Target, the phenylpyruvate tautomerase MIF-related protein from an unclassified Campylobacter: MPYIDAKFSAKFDEKTRANLAGALCNAVSEAFGKKSESIMSAVECDKALFIAQNALDSGAYIAISLLGTSVEKSKCEVCVRLVSEALRGFGINPDEVYVTFHLIPLWGRGEKML

Starting minibinder, 68 residues: SEEEEFERDVKRLAREIVAAAKKAGKVNPDEQTRELYQRLSDKYPQILPAGPAKRGAQIAEAVEEELQ

Predicted complex (target, then binder):
Amino acid sequence: MPYIDAKFSAKFDEKTRANLAGALCNAVSEAFGKKSESIMSAVECDKALFIAQNALDSGAYIAISLLGTSVEKSKCEVCVRLVSEALRGFGINPDEVYVTFHLIPLWGRGEKML
Amino acid sequence: SEEEEFERDVKRLAREIVAAAKKAGKVNPDEQTRELYQRLSDKYPQILPAGPAKRGAQIAEAVEEELQ
């Protein structure tokens, strides 16, 4: 049930966007013990990202939604590390990456509430 | 094996890419890393999609090593 909303400043082709989705899925699956089949991601590239007035050439904002009302901070720390490691290979600068975690207590999948 | 060939190509291609960037006066480690990724993805389409998180660091570090 995790959802990953990822925005990257760099341009990536369709194949690389799919690989980015896979890399983020694997990081979240490992950090939180969630099945990959339950993880949805959105990957947007060529986004105008800034810190203050400085445009980011190799940056990202990654919002991770998790079902529940609490989460262990240690698992979030693992997730940030795994995401950072994976994204370096795509030429993304960890100093230009923000990752946030959002606890969502009400979650629908298909016709049912979780 | 293909995995052993991949490991050798990471180092070899990083060297080629960084050398070309230096000659052109256009060194940007993030851009060289993205170029390295693209070439590896083209040659090894079965390896990169399945890789662990530390493979990302491996690819970036190969570029960084050549820039030292």
């Amino acid at each position: 049930m995790p959802y990953i909303d990822a925005k990257f400043s760099a341009k990536f082709d369709e194949k690389t966007r799919a690989n980015l989705a896979g890399a983020l899925c694997n990081a979240v699956s490992e950090a939180f013990g969630k099945k990959s089949e339950s993880i949805m991601s959105a990957v947007e590239c060529d986004k105008a990202l800034f810190i203050a007035q400085n445009a980011l050439d190799s940056g990202a904002y990654i919002a991770i939604s998790l079902l529940g009302t609490s989460v262990e901070k240690s698992k979030c720390e693992v997730c940030v590390r795994l995401v950072s490691e994976a994204l370096r290979g795509f030429g993304i600068n960890p100093d230009e990456v923000y990752v946030t975690f959002h606890l969502i207590p009400l979650w629908g999948r298909g016709e049912k509430m979780l | 094996s293909e995995e052993e060939e991949f490991e050798r190509d990471v180092k070899r291609l990083a060297r080629e890419i960084v050398a070309a960037a230096k000659k052109a006066g256009k060194v940007n480690p993030d851009e060289q890393t993205r170029e390295l990724y693209q070439r590896l993805s083209d040659k090894y389409p079965q390896i990169l999609p399945a890789g662990p998180a530390k493979r990302g660091a491996q690819i970036a570090e190969a570029v960084e090593e050549e820039l030292q």

All structures and binding outcomes below were computed predictions, not measurements.

## Design 1: D30N+R34L+E61D

The D30N+R34L+E61D variant was predicted to bind more tightly than the starting design, and became the current lead. In binder helix 2, R34 had packed against target A10, F12, F90 and G91 and formed hydrogen bonds; L34 kept only F12 and F90, aromatic partners well suited to leucine. Binder N30 traded a hydrogen bond to target S58 for one to the G91 backbone, while D61 in helix 4 preserved a salt bridge to target R88. No single replacement could be credited.

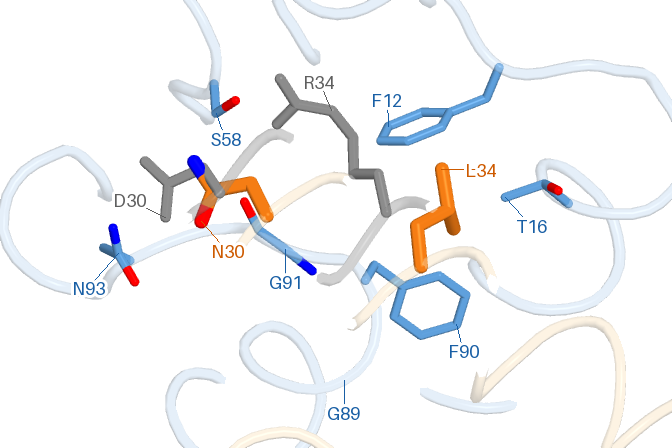
R34L and D30N near target F12, S58, F90 and G91, with old side chains gray, new ones orange and target residues blue. Each close-up shows one of several predicted models, with close polar atoms joined by dashes; some don't hold up in repeat predictions, and the text doesn't count them.

## Design 2: Q38M+G51P

With Q38M+G51P, the modelled grip loosened sharply. In helix 2, methionine gave up Q38's hydrogen bond to target T16 and only grazed the surface. The loop proline reached target F90, but may have restricted a backbone that needed glycine's freedom.

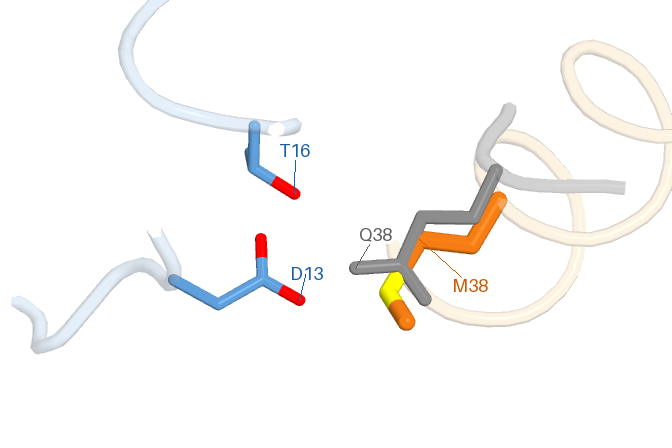
Q38M beside target D13 and T16.

## Design 3: T33A+L34Q+Q38N

The prediction for T33A+L34Q+Q38N pointed to a large loss in affinity. No reliable pose emerged, so the new contacts were unknown. Plausibly, alanine reduced helix 2's packing on target G89 and G91, glutamine was too polar for F12 and F90, or asparagine fell short of T16.

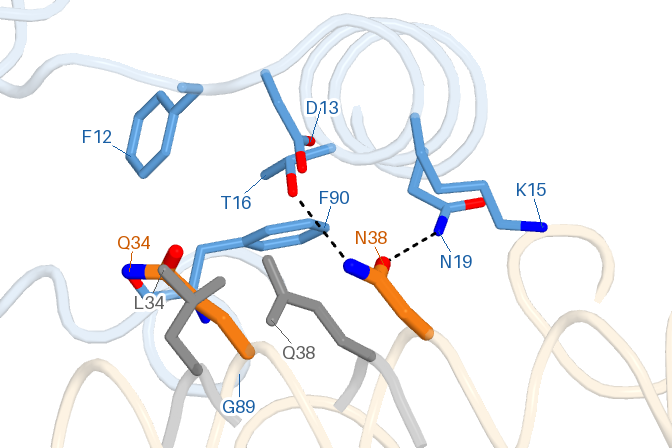
L34Q and Q38N near target F12, T16 and F90.

## Design 4: L34D+K54F

The computed verdict on L34D+K54F was far worse binding. The binder could not be placed with confidence. Its K54 had only brushed target E85, whereas L34 had rested against target F12 and F90, making a charge beside those rings the likelier, though unproven, cause.

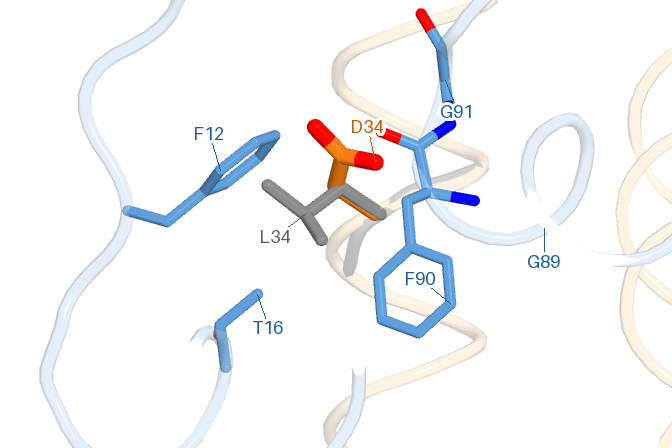
L34D laid onto the earlier design's pose, near target F12 and F90.

## Design 5: A53R+A57S+E64R

Introduced into the current lead, A53R+A57S+E64R produced a large predicted loss in binding, with no dependable pose. In helix 4, A53 had fitted against target L82 and A86, and A57 against target E85, where larger side chains might crowd. E64R also turned a salt-bridge partner of target R88 into a like charge, inviting repulsion.

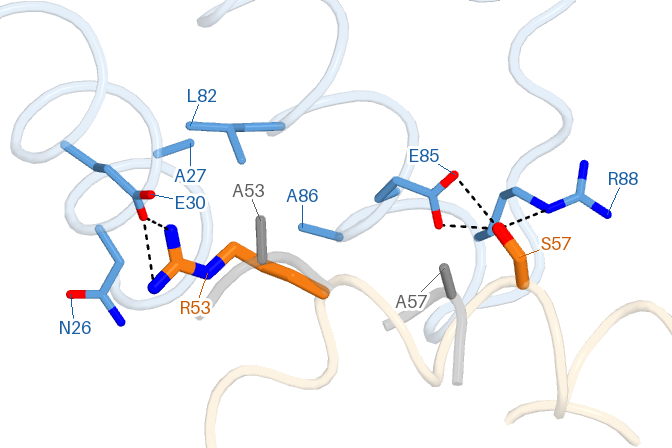
A53R and A57S near target L82, E85 and A86.

## Design 6: L34F

The L34F variant was predicted to bind far less tightly than the current lead. Phenylalanine still met target F12 and F90 and also reached T16, but the hydrogen bonds from binder N30 to target G91 and binder Q38 to target T16 disappeared. Hydrophobicity was evidently insufficient; the larger ring may have displaced its neighbors.

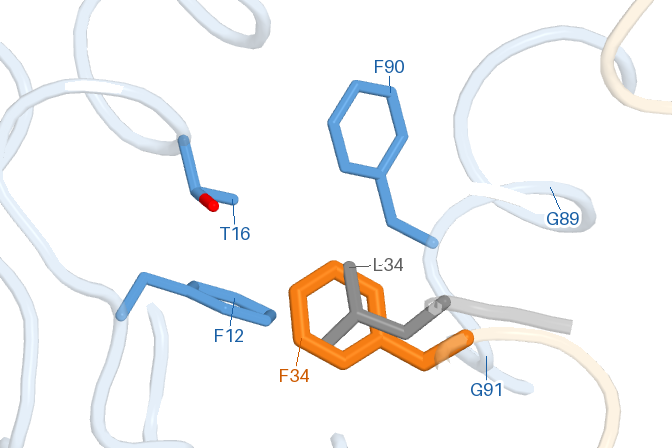
L34F beside target F12, T16 and F90.

## Design 7: E64D

With E64D, the modelled grip neither tightened nor loosened. The shorter acid in helix 4 kept the salt bridge to target R88, suggesting that charge mattered more than reach. The current lead retained E64.

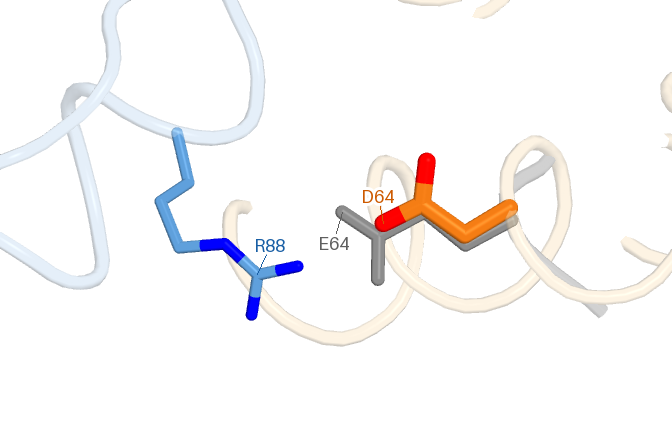
E64D beside target R88.

## Design 8: S41T+P52M

For S41T+P52M, a large loss in affinity was expected. Binder S41 in helix 2 had hydrogen-bonded to target N19, and P52 in helix 4 had skimmed target E30. Both replacements added bulk, but without a trustworthy pose the contacts could not explain the loss.

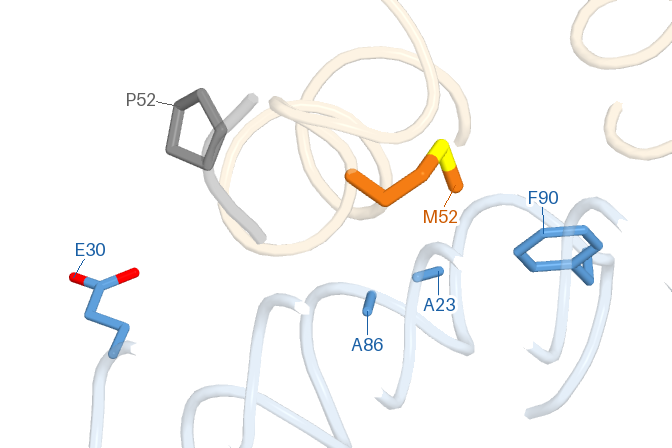
P52M laid onto the earlier design's pose, near target A23, E30, A86 and F90.

## Design 9: P49L+G56M

P49L+G56M was judged far worse in predicted binding, and its placement was uncertain. P49 in helix 3 had lain against target N19, G22 and A23. G56 in helix 4 had shared a backbone hydrogen bond with target G89, a close approach that might leave no room for methionine.

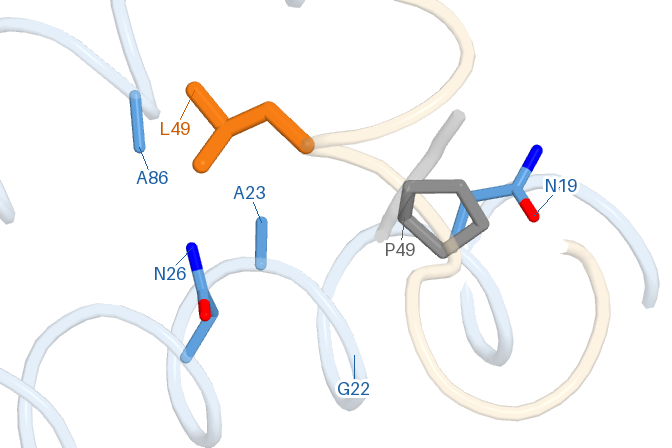
P49L near target N19, G22, A23 and N26.

## Design 10: T33S+P52A

Adding T33S+P52A produced a predicted gain in binding, and both replacements entered the current lead. Serine loosened the threonine's packing against target G89 and G91. However, A52 settled against target A23 and N26 and formed a backbone hydrogen bond to N26. Alanine has the backbone NH that proline lacks, an attractive explanation, although P52A was not tested alone.

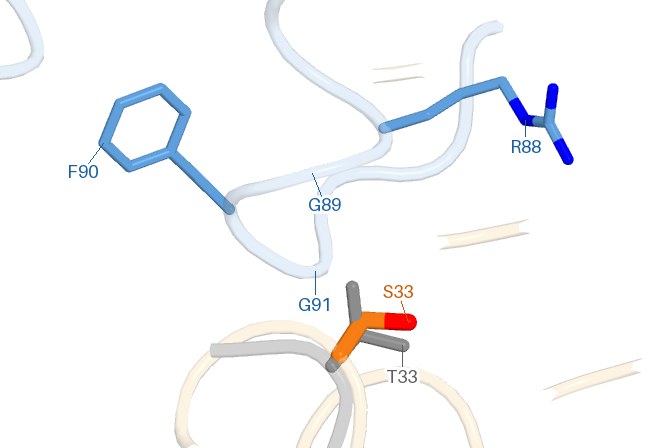
T33S near target R88, G89 and G91.

## Design 11: Q38H

The Q38H variant was predicted to bind less tightly than the current lead. Histidine preserved the hydrogen bond to target T16, but binder Y37 and A57 lost their packing against target G89 and E85, respectively. The rigid ring perhaps made that bond at some cost to the surrounding fit.

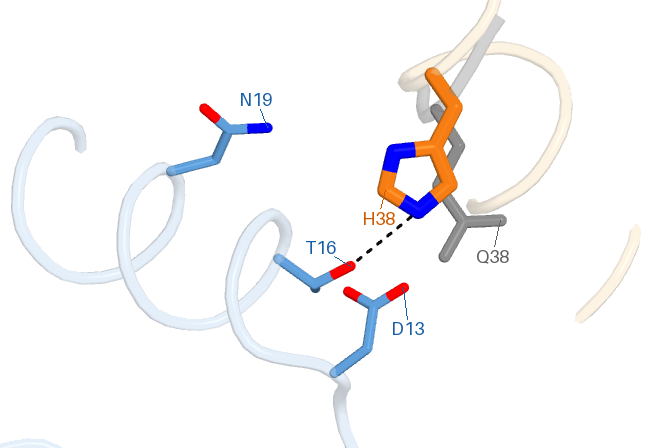
Q38H near target D13, T16 and N19.

## Design 12: N30Y

The computed grip of the N30Y variant loosened greatly, and no credible pose remained. Asparagine had sat against G91 in a target loop. Since the similarly small aspartate had also fitted there, tyrosine was probably too bulky.

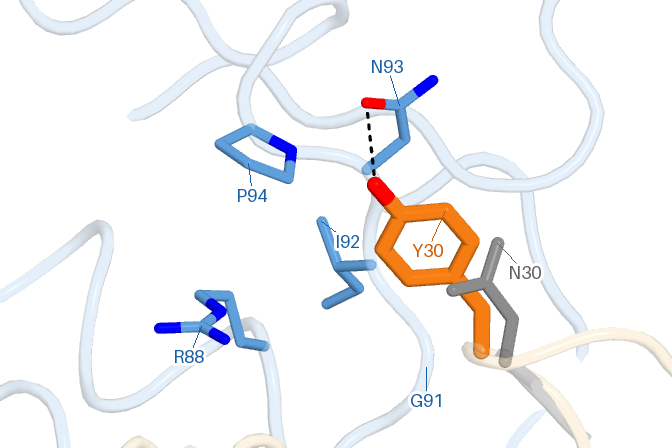
N30Y near target G91, I92, N93 and P94.

## Design 13: L34I

The prediction for L34I indicated a large loss in affinity. Isoleucine kept leucine's contacts with target F12 and F90 and added T16, and hydrogen bonds appeared elsewhere, so the contacts did not explain the result. Because the two residues are isomers, shape was the likely issue: isoleucine branches nearer the backbone and suits a helix less well.

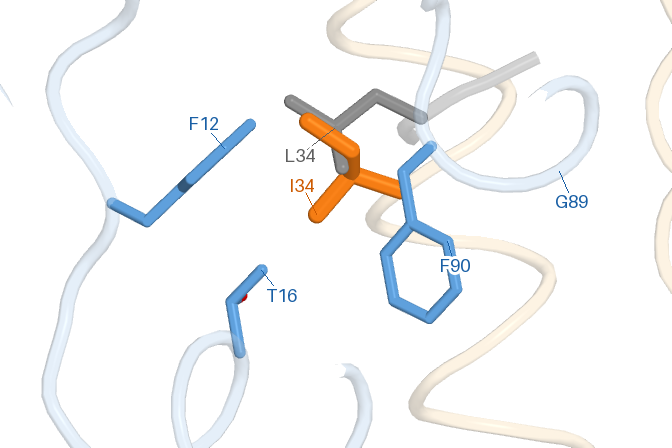
L34I beside target F12, T16 and F90.

## Design 14: L34F+A60E+E64Y

For L34F+A60E+E64Y, the computed call was far worse, with no settled pose. L34F had already been unfavorable alone. The other replacements enlarged binder A60, which had packed against target R88, and removed one of the acids paired with that arginine; their shares of the loss were unknown.

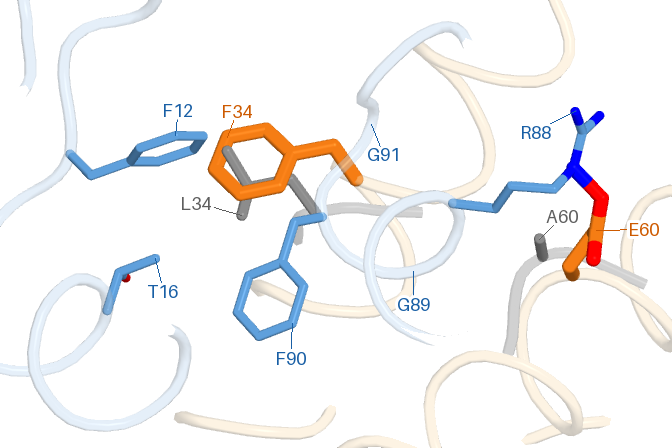
L34F and A60E near target F12, R88 and F90.

## Design 15: P49L

Introduced alone, P49L produced a predicted gain in binding and joined the current lead. Binder P49 had by now retained only a glancing contact with target N26. Leucine packed against target G22, whose lack of a side chain leaves room for one, and its backbone hydrogen-bonded to N26. This cast suspicion on G56M in design 9, although that binder had also lacked T33S+P52A.

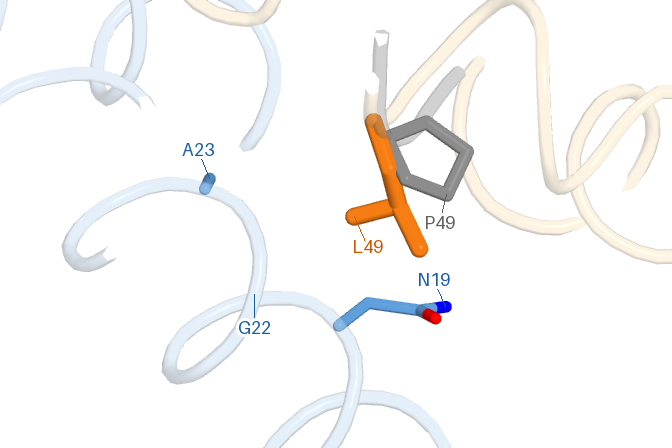
P49L beside target N19, G22 and A23.

## Design 16: S33W+G51I

With S33W+G51I, the predicted grip weakened severely and the pose became unreliable. Binder S33 had lightly touched target R88, G89 and G91, and G51 had grazed target N26. Light contact need not mean spare room: either large replacement could have obstructed the approach.

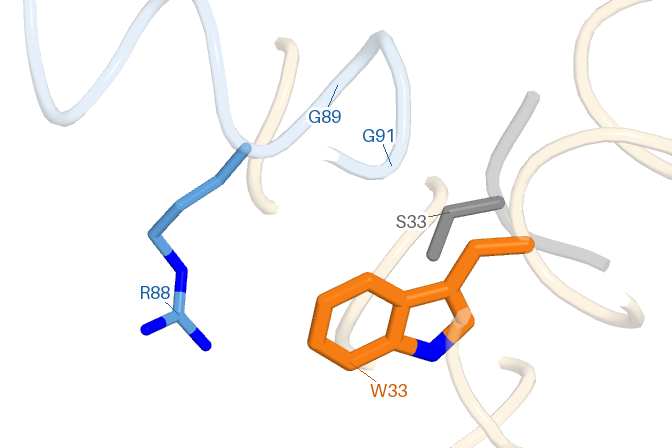
S33W near target R88, G89 and G91.

## Design 17: S33L+Y37V+A53H

S33L+Y37V+A53H was expected to lose much affinity, and gave no convincing pose. Valine probably could not span target N19, G89 and F90 as binder Y37 had from helix 2. Leucine and histidine meanwhile added bulk near target G89 and L82, respectively, so the causes could not be separated.

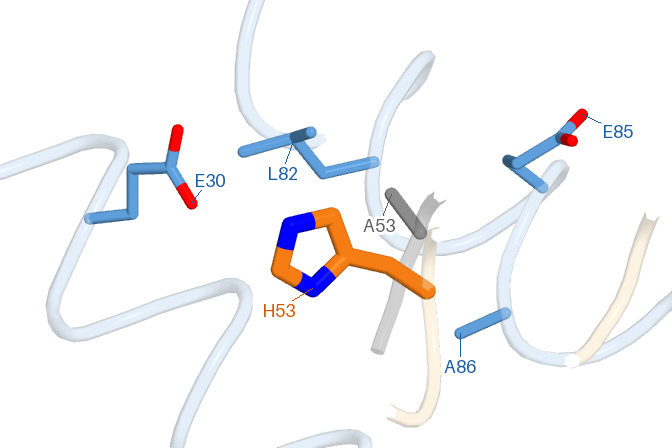
A53H near target E30, L82, E85 and A86.

## Design 18: S33T+D42E

The computed verdict on S33T+D42E was no real difference, and the current lead stood. In helix 2, threonine restored packing against target G89 and G91, while glutamate kept aspartate's salt bridge to target K15. Both positions appeared to tolerate these conservative replacements, at least together.

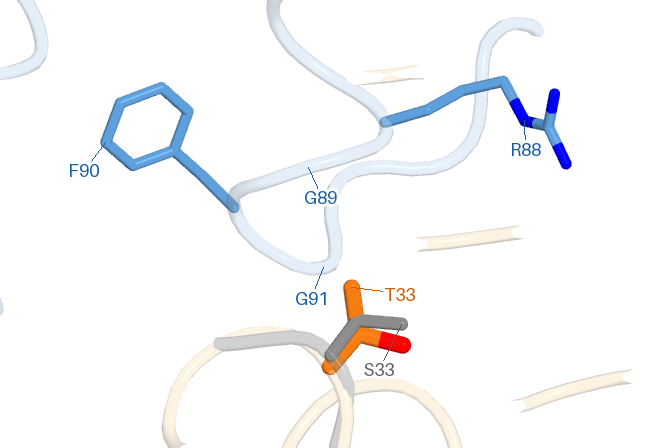
S33T near target G89 and G91.

## The final design

The best design was design 15, which carried D30N+T33S+R34L+P49L+P52A+E61D and was predicted to bind far better than the start, with a confidently modelled interface.

Final sequence: SEEEEFERDVKRLAREIVAAAKKAGKVNPNEQSLELYQRLSDKYPQILLAGAAKRGAQIADAVEEELQ

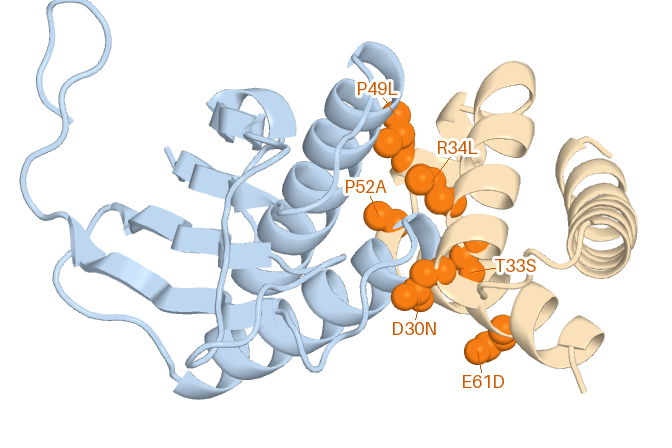
The final complex, with the target pale blue, the binder pale orange and side chains that differ from the start as orange spheres.

## What the predictions favored

In binder helix 2, the predictions favored leucine at 34 against target F12 and F90; even phenylalanine and isoleucine were heavily penalized. Around it, the best design kept a compact N30 against target G91, a broad Y37 across target N19, G89 and F90, and a flexible Q38 hydrogen-bonded to target T16. Serine or threonine served at 33, and either acid at 42 paired with target K15.

Across helix 3 and the start of helix 4, the favored designs replaced prolines with L49 and A52, which packed against target G22 and A23 and offered backbone hydrogen bonds to N26. Small residues at binder 53, 56, 57 and 60 lay close to the target helix running from L82 to G89, while acids at binder 61 and 64 engaged target R88.

The predictions argued against tyrosine at binder 30 and histidine at 38. Less directly, since the evidence came from combined replacements, they discouraged polar residues at 34, shrinking Y37, replacing G51, removing the acid at 64, and placing bulky side chains at 33, 52, 53, 56 or 60.